Substitutions in an antibody Fv against the FDX-ACB domain

The target is the FDX-ACB domain of the phenylalanine--tRNA ligase beta subunit from Anaplasma marginale.

Target sequence: HKYQPVKRDFAFVLDQGVQSQALVDVVGCIPGVAEVSVFDFYCGDNIPEGKVSIAVAVVMISKVGTMTESEIKDVSERIIALVAQKLGGELR

Starting Fv, numbered sequentially along each chain: VH: EVHLQQSGPELVKPGASVKMSCKTSGYTFTDYDMHWMKQSHGKSLEWIGGIIIDKAKPTYNQKFKVRATLTVGRSSSTAYMDLRSLTSEDSAVYYCVRTEHLGGNLLEVWGAGTTVTVSS VL: DIVLTQSPGSLTVSLGQRATISCRASESLSLMGVNFLHWYQQKPGQSPKLLIYRASNLAFGIPARFNGSGSGTDFALTINPVEADDVATYFCQQALRSPSTFGGGTKLEIK

Nothing here was measured experimentally; all structures and binding effects are computational predictions.

The first mutant changes heavy-chain glycine 50 to isoleucine, glycine 103 to proline and asparagine 105 to serine, and light-chain arginine 97 to phenylalanine. Gly103 hydrogen-bonds through its backbone to target Ser53, and Asn105 to the backbone of target Cys43 and Asp45; the other two only graze the target. The predicted interface binds far worse than the starting baseline. No reliable pose emerges, perhaps because proline restricts the loop and lacks a backbone NH.

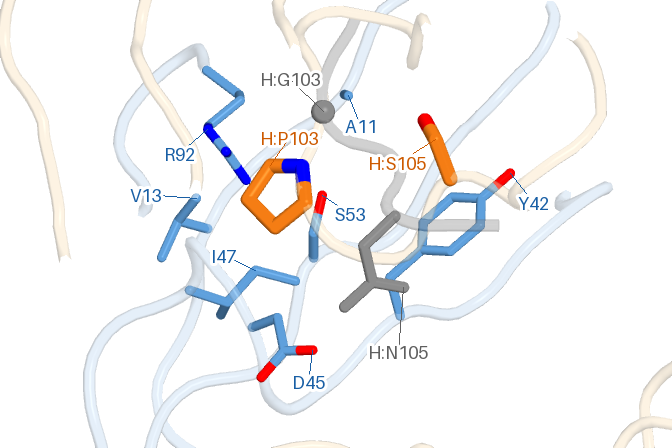
Heavy-chain glycine 103 to proline and asparagine 105 to serine, overlaid on the baseline pose near target Ser53 and Asp45, with old side chains gray, new ones orange and target residues blue. Dashes in these pictures mark polar contacts in a single prediction; the text goes by what most predictions agree on, which may be fewer bonds.

Next come heavy-chain methionine 34 to isoleucine, glutamate 100 to tyrosine and asparagine 105 to glutamate. Only Asn105, which also rests against target Tyr42, makes substantial contact. Against the baseline, this mutant loses heavily on predicted affinity. Its placement is uncertain, but a new negative charge near target Asp45 could be unfavorable.

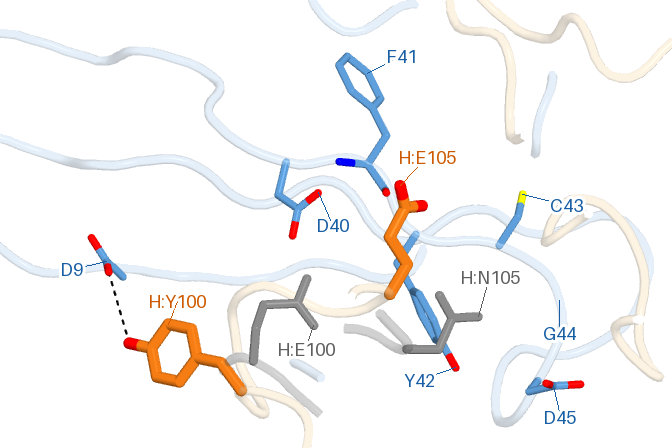
Heavy-chain asparagine 105 to glutamate and glutamate 100 to tyrosine, with target Tyr42 and Asp45.

Heavy-chain glycine 103 to leucine is tried with light-chain leucine 96 to serine and serine 98 to alanine. Gly103 bonds to target Ser53, Leu96 lies against target Cys43, and Ser98 hydrogen-bonds to target Asp45. The mutant greatly underperforms the baseline in the prediction, with no dependable pose. Removing both a hydroxyl and a hydrophobic contact may loosen the light chain's grip.

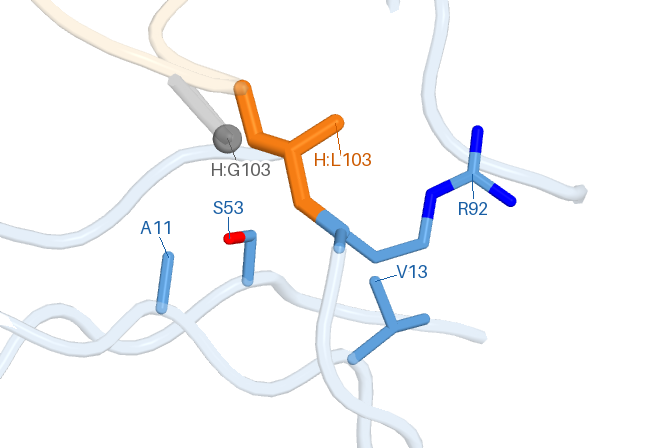
Heavy-chain glycine 103 to leucine, with target Ala11, Val13 and Ser53.

Another mutant combines heavy-chain histidine 35 to arginine, glycine 50 to arginine and isoleucine 52 to valine with light-chain leucine 31 to serine. His35 sits against target Asp45 and Asn46, Gly50 and Ile52 brush that asparagine, and Leu31 meets target Gln16. All told, predicted binding is much weaker. The pose is unresolved; two long arginines may crowd target Asn46.

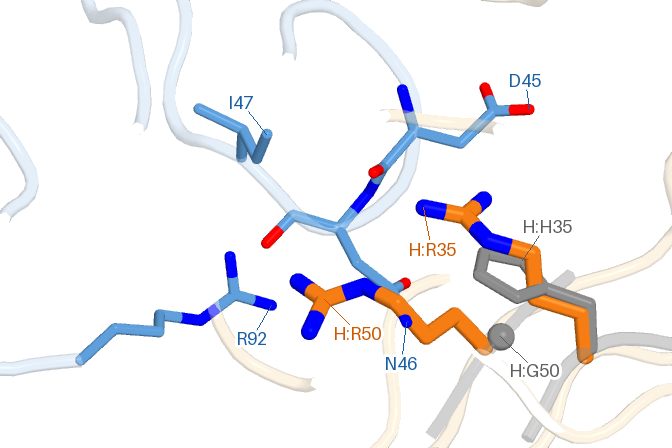
Heavy-chain histidine 35 and glycine 50, each to arginine, overlaid near target Asp45 and Asn46.

The heavy chain then takes aspartate 33 to tyrosine, asparagine 105 to arginine and leucine 106 to tryptophan. Asp33 forms a salt bridge with target Arg92, while Asn105 and, faintly, Leu106 touch target Tyr42. This mutant is expected to bind far less avidly than the baseline. It finds no convincing pose, plausibly because it gives up a charge pair while adding bulk.

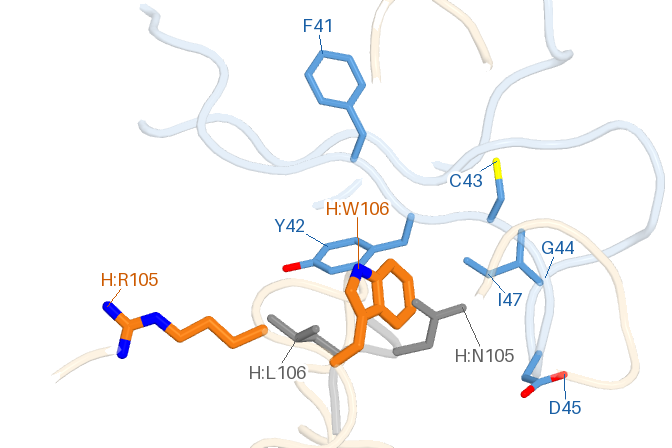
Heavy-chain asparagine 105 to arginine and leucine 106 to tryptophan, overlaid near target Tyr42 and Asp45.

Heavy-chain leucine 102 to methionine joins light-chain leucine 31 to valine and leucine 96 to arginine. Leu102 skims target Ala11 and Arg92, and the light-chain leucines cover target Gln16 and Cys43. The modelled interaction loses strength against the baseline. Met102 has no steady contact, and Val31 and Arg96 only graze target Phe41 and Cys43. Poorer packing probably outweighs a new backbone hydrogen bond from heavy-chain Gly103 to target Arg92.

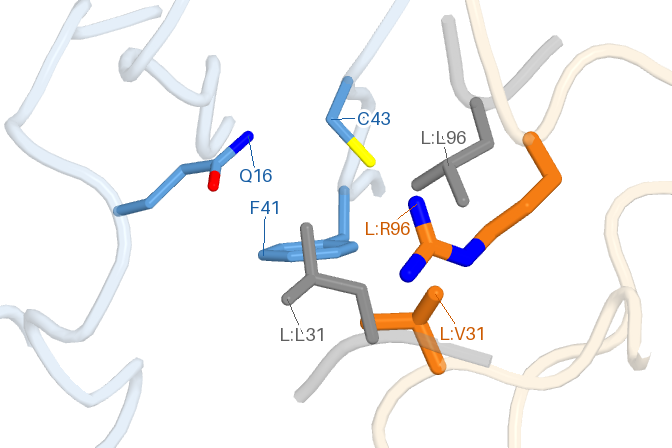
Light-chain leucine 31 to valine and leucine 96 to arginine, with target Gln16, Phe41 and Cys43.

Heavy-chain threonine 59 to valine accompanies light-chain arginine 54 to phenylalanine and serine 100 to arginine. Thr59 hydrogen-bonds to target Asn46 and Ser100 to target Asp45; Arg54 pairs with target Asp40 and bonds to the backbone of target Phe39. The predicted interface binds far worse, without a trustworthy pose. Valine and phenylalanine side chains cannot hydrogen-bond, which may explain the loss.

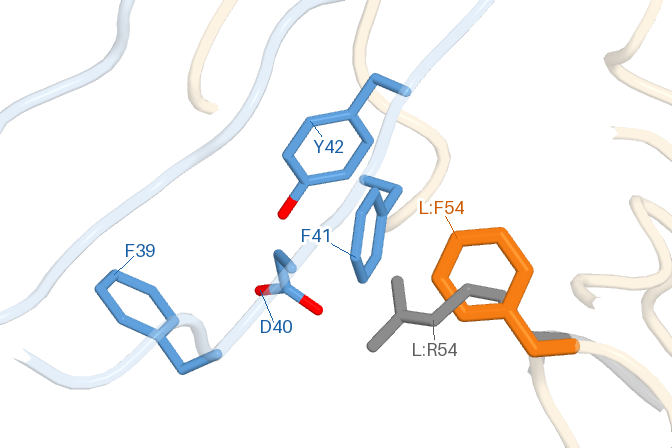
Light-chain arginine 54 to phenylalanine, overlaid near target Phe39 and Asp40.

The next mutant carries heavy-chain glutamate 100 to tyrosine and light-chain phenylalanine 36 to leucine, arginine 54 to tyrosine and serine 98 to aspartate. Glu100 makes no steady contact, Phe36 spans target Phe41, Tyr42 and Cys43, and Arg54 and Ser98 hold target Asp40 and Asp45. It falls far behind the baseline on computed affinity. No pose is secure; removing a positive charge and adding a negative one likely suits those aspartates poorly.

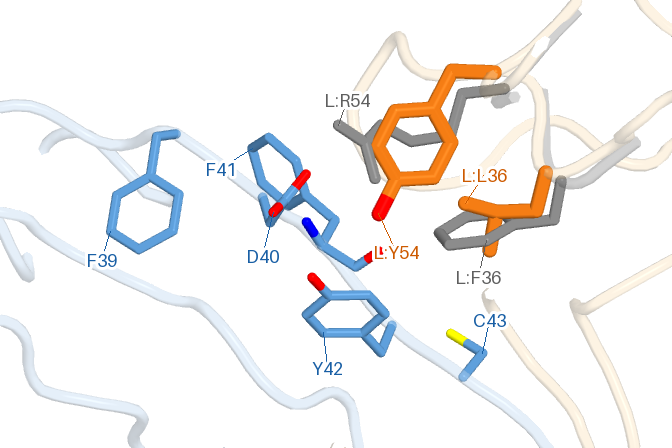
Light-chain arginine 54 to tyrosine and phenylalanine 36 to leucine, overlaid near target Asp40 and Phe41.

Heavy-chain glycine 50 to tyrosine and leucine 106 to phenylalanine come with light-chain leucine 96 to glutamate. The original residues skim target Asn46, skim target Tyr42 and lean on target Cys43, respectively. The mutant is predicted to underperform the baseline badly. Its pose is indeterminate, and there may be no room for a ring at heavy-chain position 50.

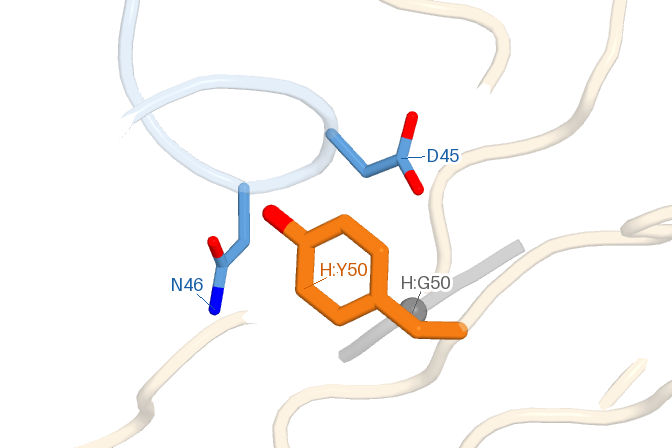
Heavy-chain glycine 50 to tyrosine, with target Asp45 and Asn46.

Heavy-chain glycine 50 to aspartate, isoleucine 52 to threonine and glycine 104 to aspartate are combined with light-chain arginine 54 to lysine. The heavy-chain residues touch the target only lightly, whereas Arg54 bridges to target Asp40. Overall, modelled binding is much weaker, with no settled pose. The added acids may repel the target's aspartates, and lysine keeps arginine's charge without its branched hydrogen-bonding group.

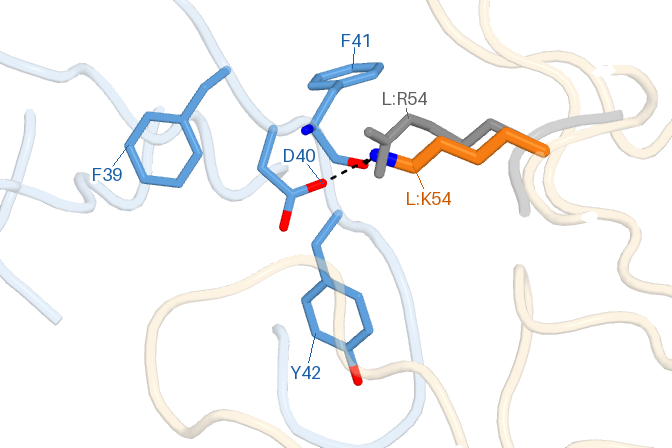
Light-chain arginine 54 to lysine, with target Phe39 and Asp40.

In the third heavy-chain loop, the next substitutions are histidine 101 to arginine, leucine 107 to isoleucine and glutamate 108 to glutamine. His101 rests on target Phe39; the others have no steady contact. This mutant is expected to bind more avidly and becomes the baseline. Arg101 now lies against target Arg92, despite their like charges, while heavy-chain Asn105 loses its hydrogen bonds to the target backbone. These contacts do not explain the gain.

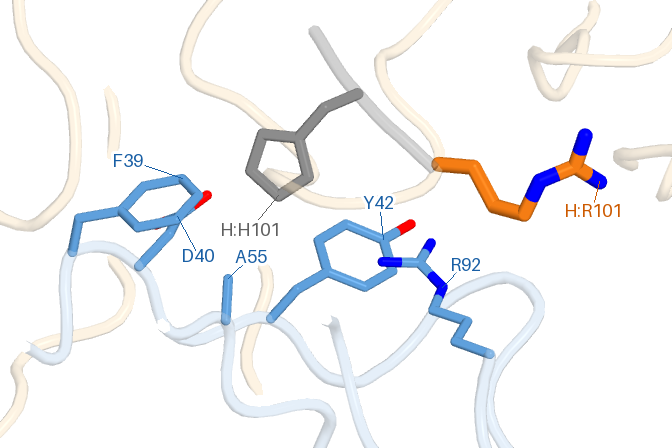
Heavy-chain histidine 101 to arginine, with target Phe39 and Arg92.

On that background come heavy-chain phenylalanine 29 to serine, aspartate 31 to asparagine and isoleucine 52 to methionine. Only Ile52 reaches the target, grazing its Asn46. The predicted interaction gains strength, and all three substitutions carry forward. Met52 grazes the same residue and the others still make no steady contact, so the cause is unclear.

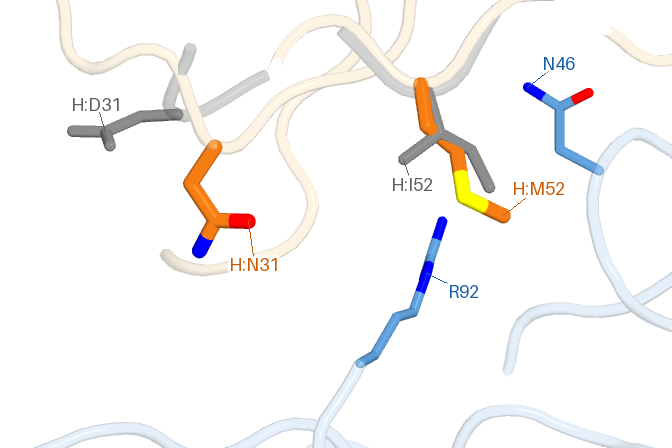
Heavy-chain isoleucine 52 to methionine and aspartate 31 to asparagine, with target Asn46 and Arg92.

Heavy-chain glycine 50 to tyrosine returns, now with light-chain valine 34 to threonine and leucine 96 to proline. Gly50 brushes target Asn46, Val34 sits on target Phe41, and Leu96 now only skims target Cys43 and Gly44. The computed interface binds far worse and has no reliable pose. Crowding at heavy-chain position 50 or a distorted light-chain loop could be responsible.

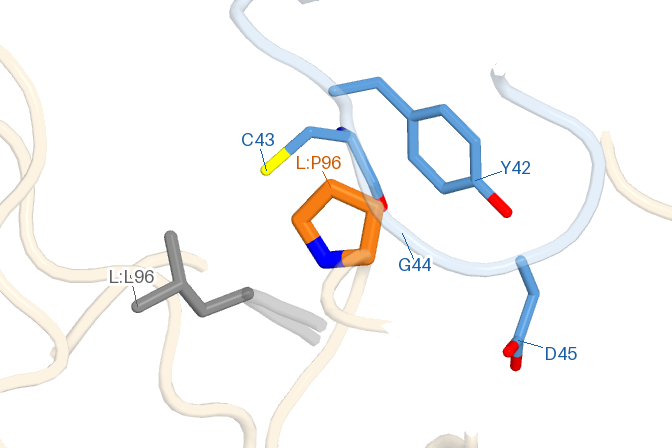
Light-chain leucine 96 to proline, overlaid near target Cys43 and Gly44.

Another mutant takes heavy-chain arginine 101 to histidine, leucine 102 to glutamine and asparagine 105 to histidine, plus light-chain serine 30 to glutamate. Arg101 abuts target Arg92, Leu102 covers target Asp9, Phe10 and Ala11, and the other two lack steady contacts. It wins on predicted affinity and becomes the baseline.

The restored His101 hydrogen-bonds to the backbone of target Arg92, Gln102 keeps the leucine's contacts, and His105 bonds to target Asp40 through both backbone and side chain. Light-chain Glu30 makes no steady contact, but light-chain Arg54 gains contacts with target Phe39, Asp40 and Phe41. Relief of charge repulsion and the added hydrogen bonds probably help, though no substitution is tested alone.

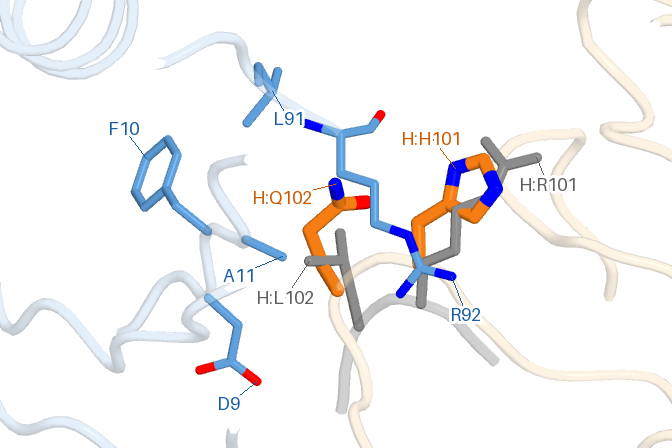
Heavy-chain leucine 102 to glutamine and arginine 101 to histidine, with target Asp9, Phe10, Ala11 and Arg92.

Heavy-chain methionine 52 to isoleucine is then paired with light-chain leucine 31 to proline and leucine 96 to arginine. Leu31 rests on target Gln16, while Met52 and Leu96 make glancing contacts. The mutant greatly underperforms the baseline in the prediction, and its pose is uncertain. Earlier baselines tolerate isoleucine here, so suspicion falls on the light-chain substitutions.

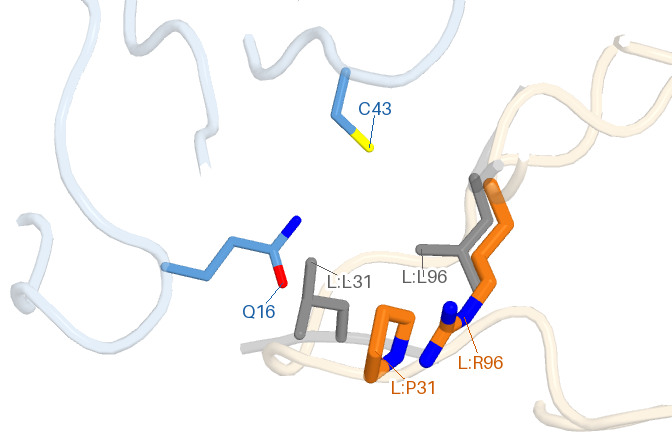
Light-chain leucine 96 to arginine and leucine 31 to proline, overlaid near target Gln16 and Cys43.

Next are heavy-chain threonine 59 to tyrosine and light-chain phenylalanine 36 to tyrosine and leucine 96 to valine. Thr59 bonds to target Asn46, Phe36 covers target Phe41 through Cys43, and Leu96 grazes that cysteine. Taken together, they give much weaker predicted binding and no dependable pose. Tyrosine may be too large to replace threonine, or its hydroxyl may disturb the aromatic patch.

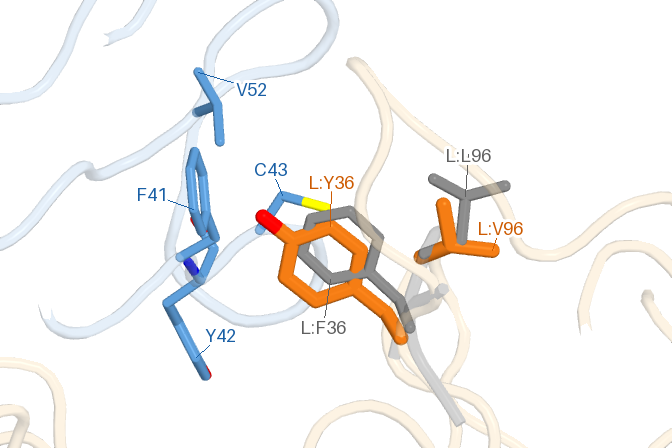
Light-chain phenylalanine 36 to tyrosine and leucine 96 to valine, overlaid near target Phe41, Tyr42 and Cys43.

In the third light-chain loop, a mutant changes leucine 96 to isoleucine, serine 98 to leucine and serine 100 to glutamate. Leu96 skims target Cys43 and Gly44, and both serines hydrogen-bond to target Asp45. It is expected to bind far less avidly than the baseline. No convincing pose remains, probably because the aspartate loses two hydroxyl partners and faces a like charge.

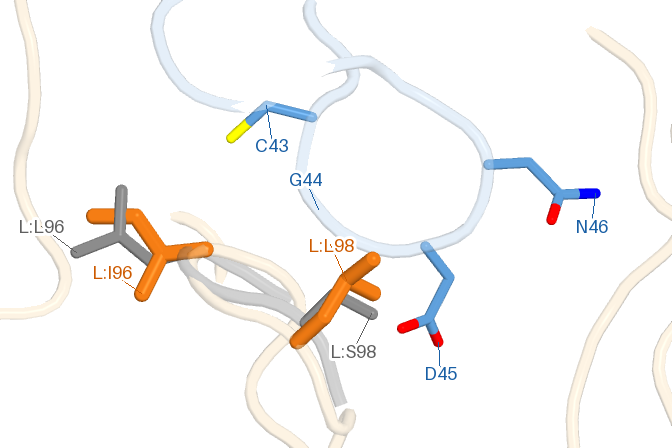
Light-chain serine 98 to leucine and leucine 96 to isoleucine, overlaid near target Gly44 and Asp45.

The best design is therefore the baseline containing heavy-chain His105, with a confidently modelled interface and far better predicted binding than the start. It also retains heavy-chain Ser29, Asn31, Met52, Gln102, Ile107 and Gln108, and light-chain Glu30.

Final sequence: VH: EVHLQQSGPELVKPGASVKMSCKTSGYTSTNYDMHWMKQSHGKSLEWIGGIMIDKAKPTYNQKFKVRATLTVGRSSSTAYMDLRSLTSEDSAVYYCVRTEHQGGHLIQVWGAGTTVTVSS VL: DIVLTQSPGSLTVSLGQRATISCRASESLELMGVNFLHWYQQKPGQSPKLLIYRASNLAFGIPARFNGSGSGTDFALTINPVEADDVATYFCQQALRSPSTFGGGTKLEIK

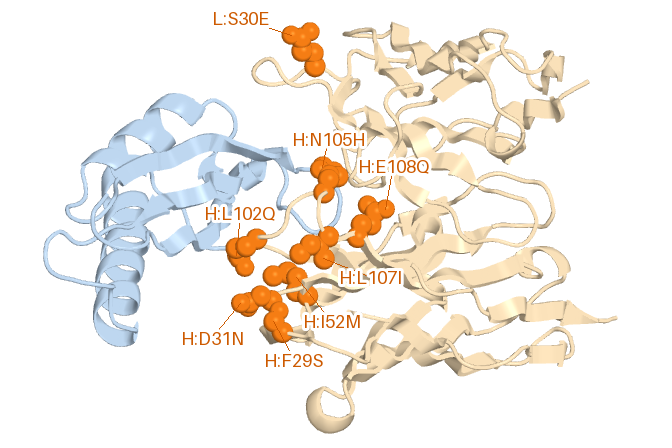
The final complex, with the target pale blue, the binder pale orange and side chains differing from the start as orange spheres.

The predictions favor a binder that follows the target from Phe39 to Asn46 and also holds its Arg92. Target Asp40 is best met by light-chain Arg54 and heavy-chain His105, and target Asp45 by the small hydroxyl side chains of light-chain Ser98 and Ser100. Target Phe41 through Cys43 suit hydrophobic packing from light-chain Val34 and Phe36, and target Gln16 takes light-chain Leu31 and Met32. Target Asn46 accepts polar partners in heavy-chain Thr59 and Asp33. That aspartate also pairs with target Arg92, beside heavy-chain His101, while heavy-chain Gln102 covers target Asp9 through Ala11.

The predictions disfavor mutants that replace heavy-chain Gly50 or Gly103, exchange light-chain Arg54 or Leu96, or put acids or bulky groups in place of the serines facing target Asp45. Because substitutions always come in groups, these are patterns rather than isolated effects. The predicted gains come from mutants that mainly alter the heavy-chain loops and leave the light chain's contacting residues in place.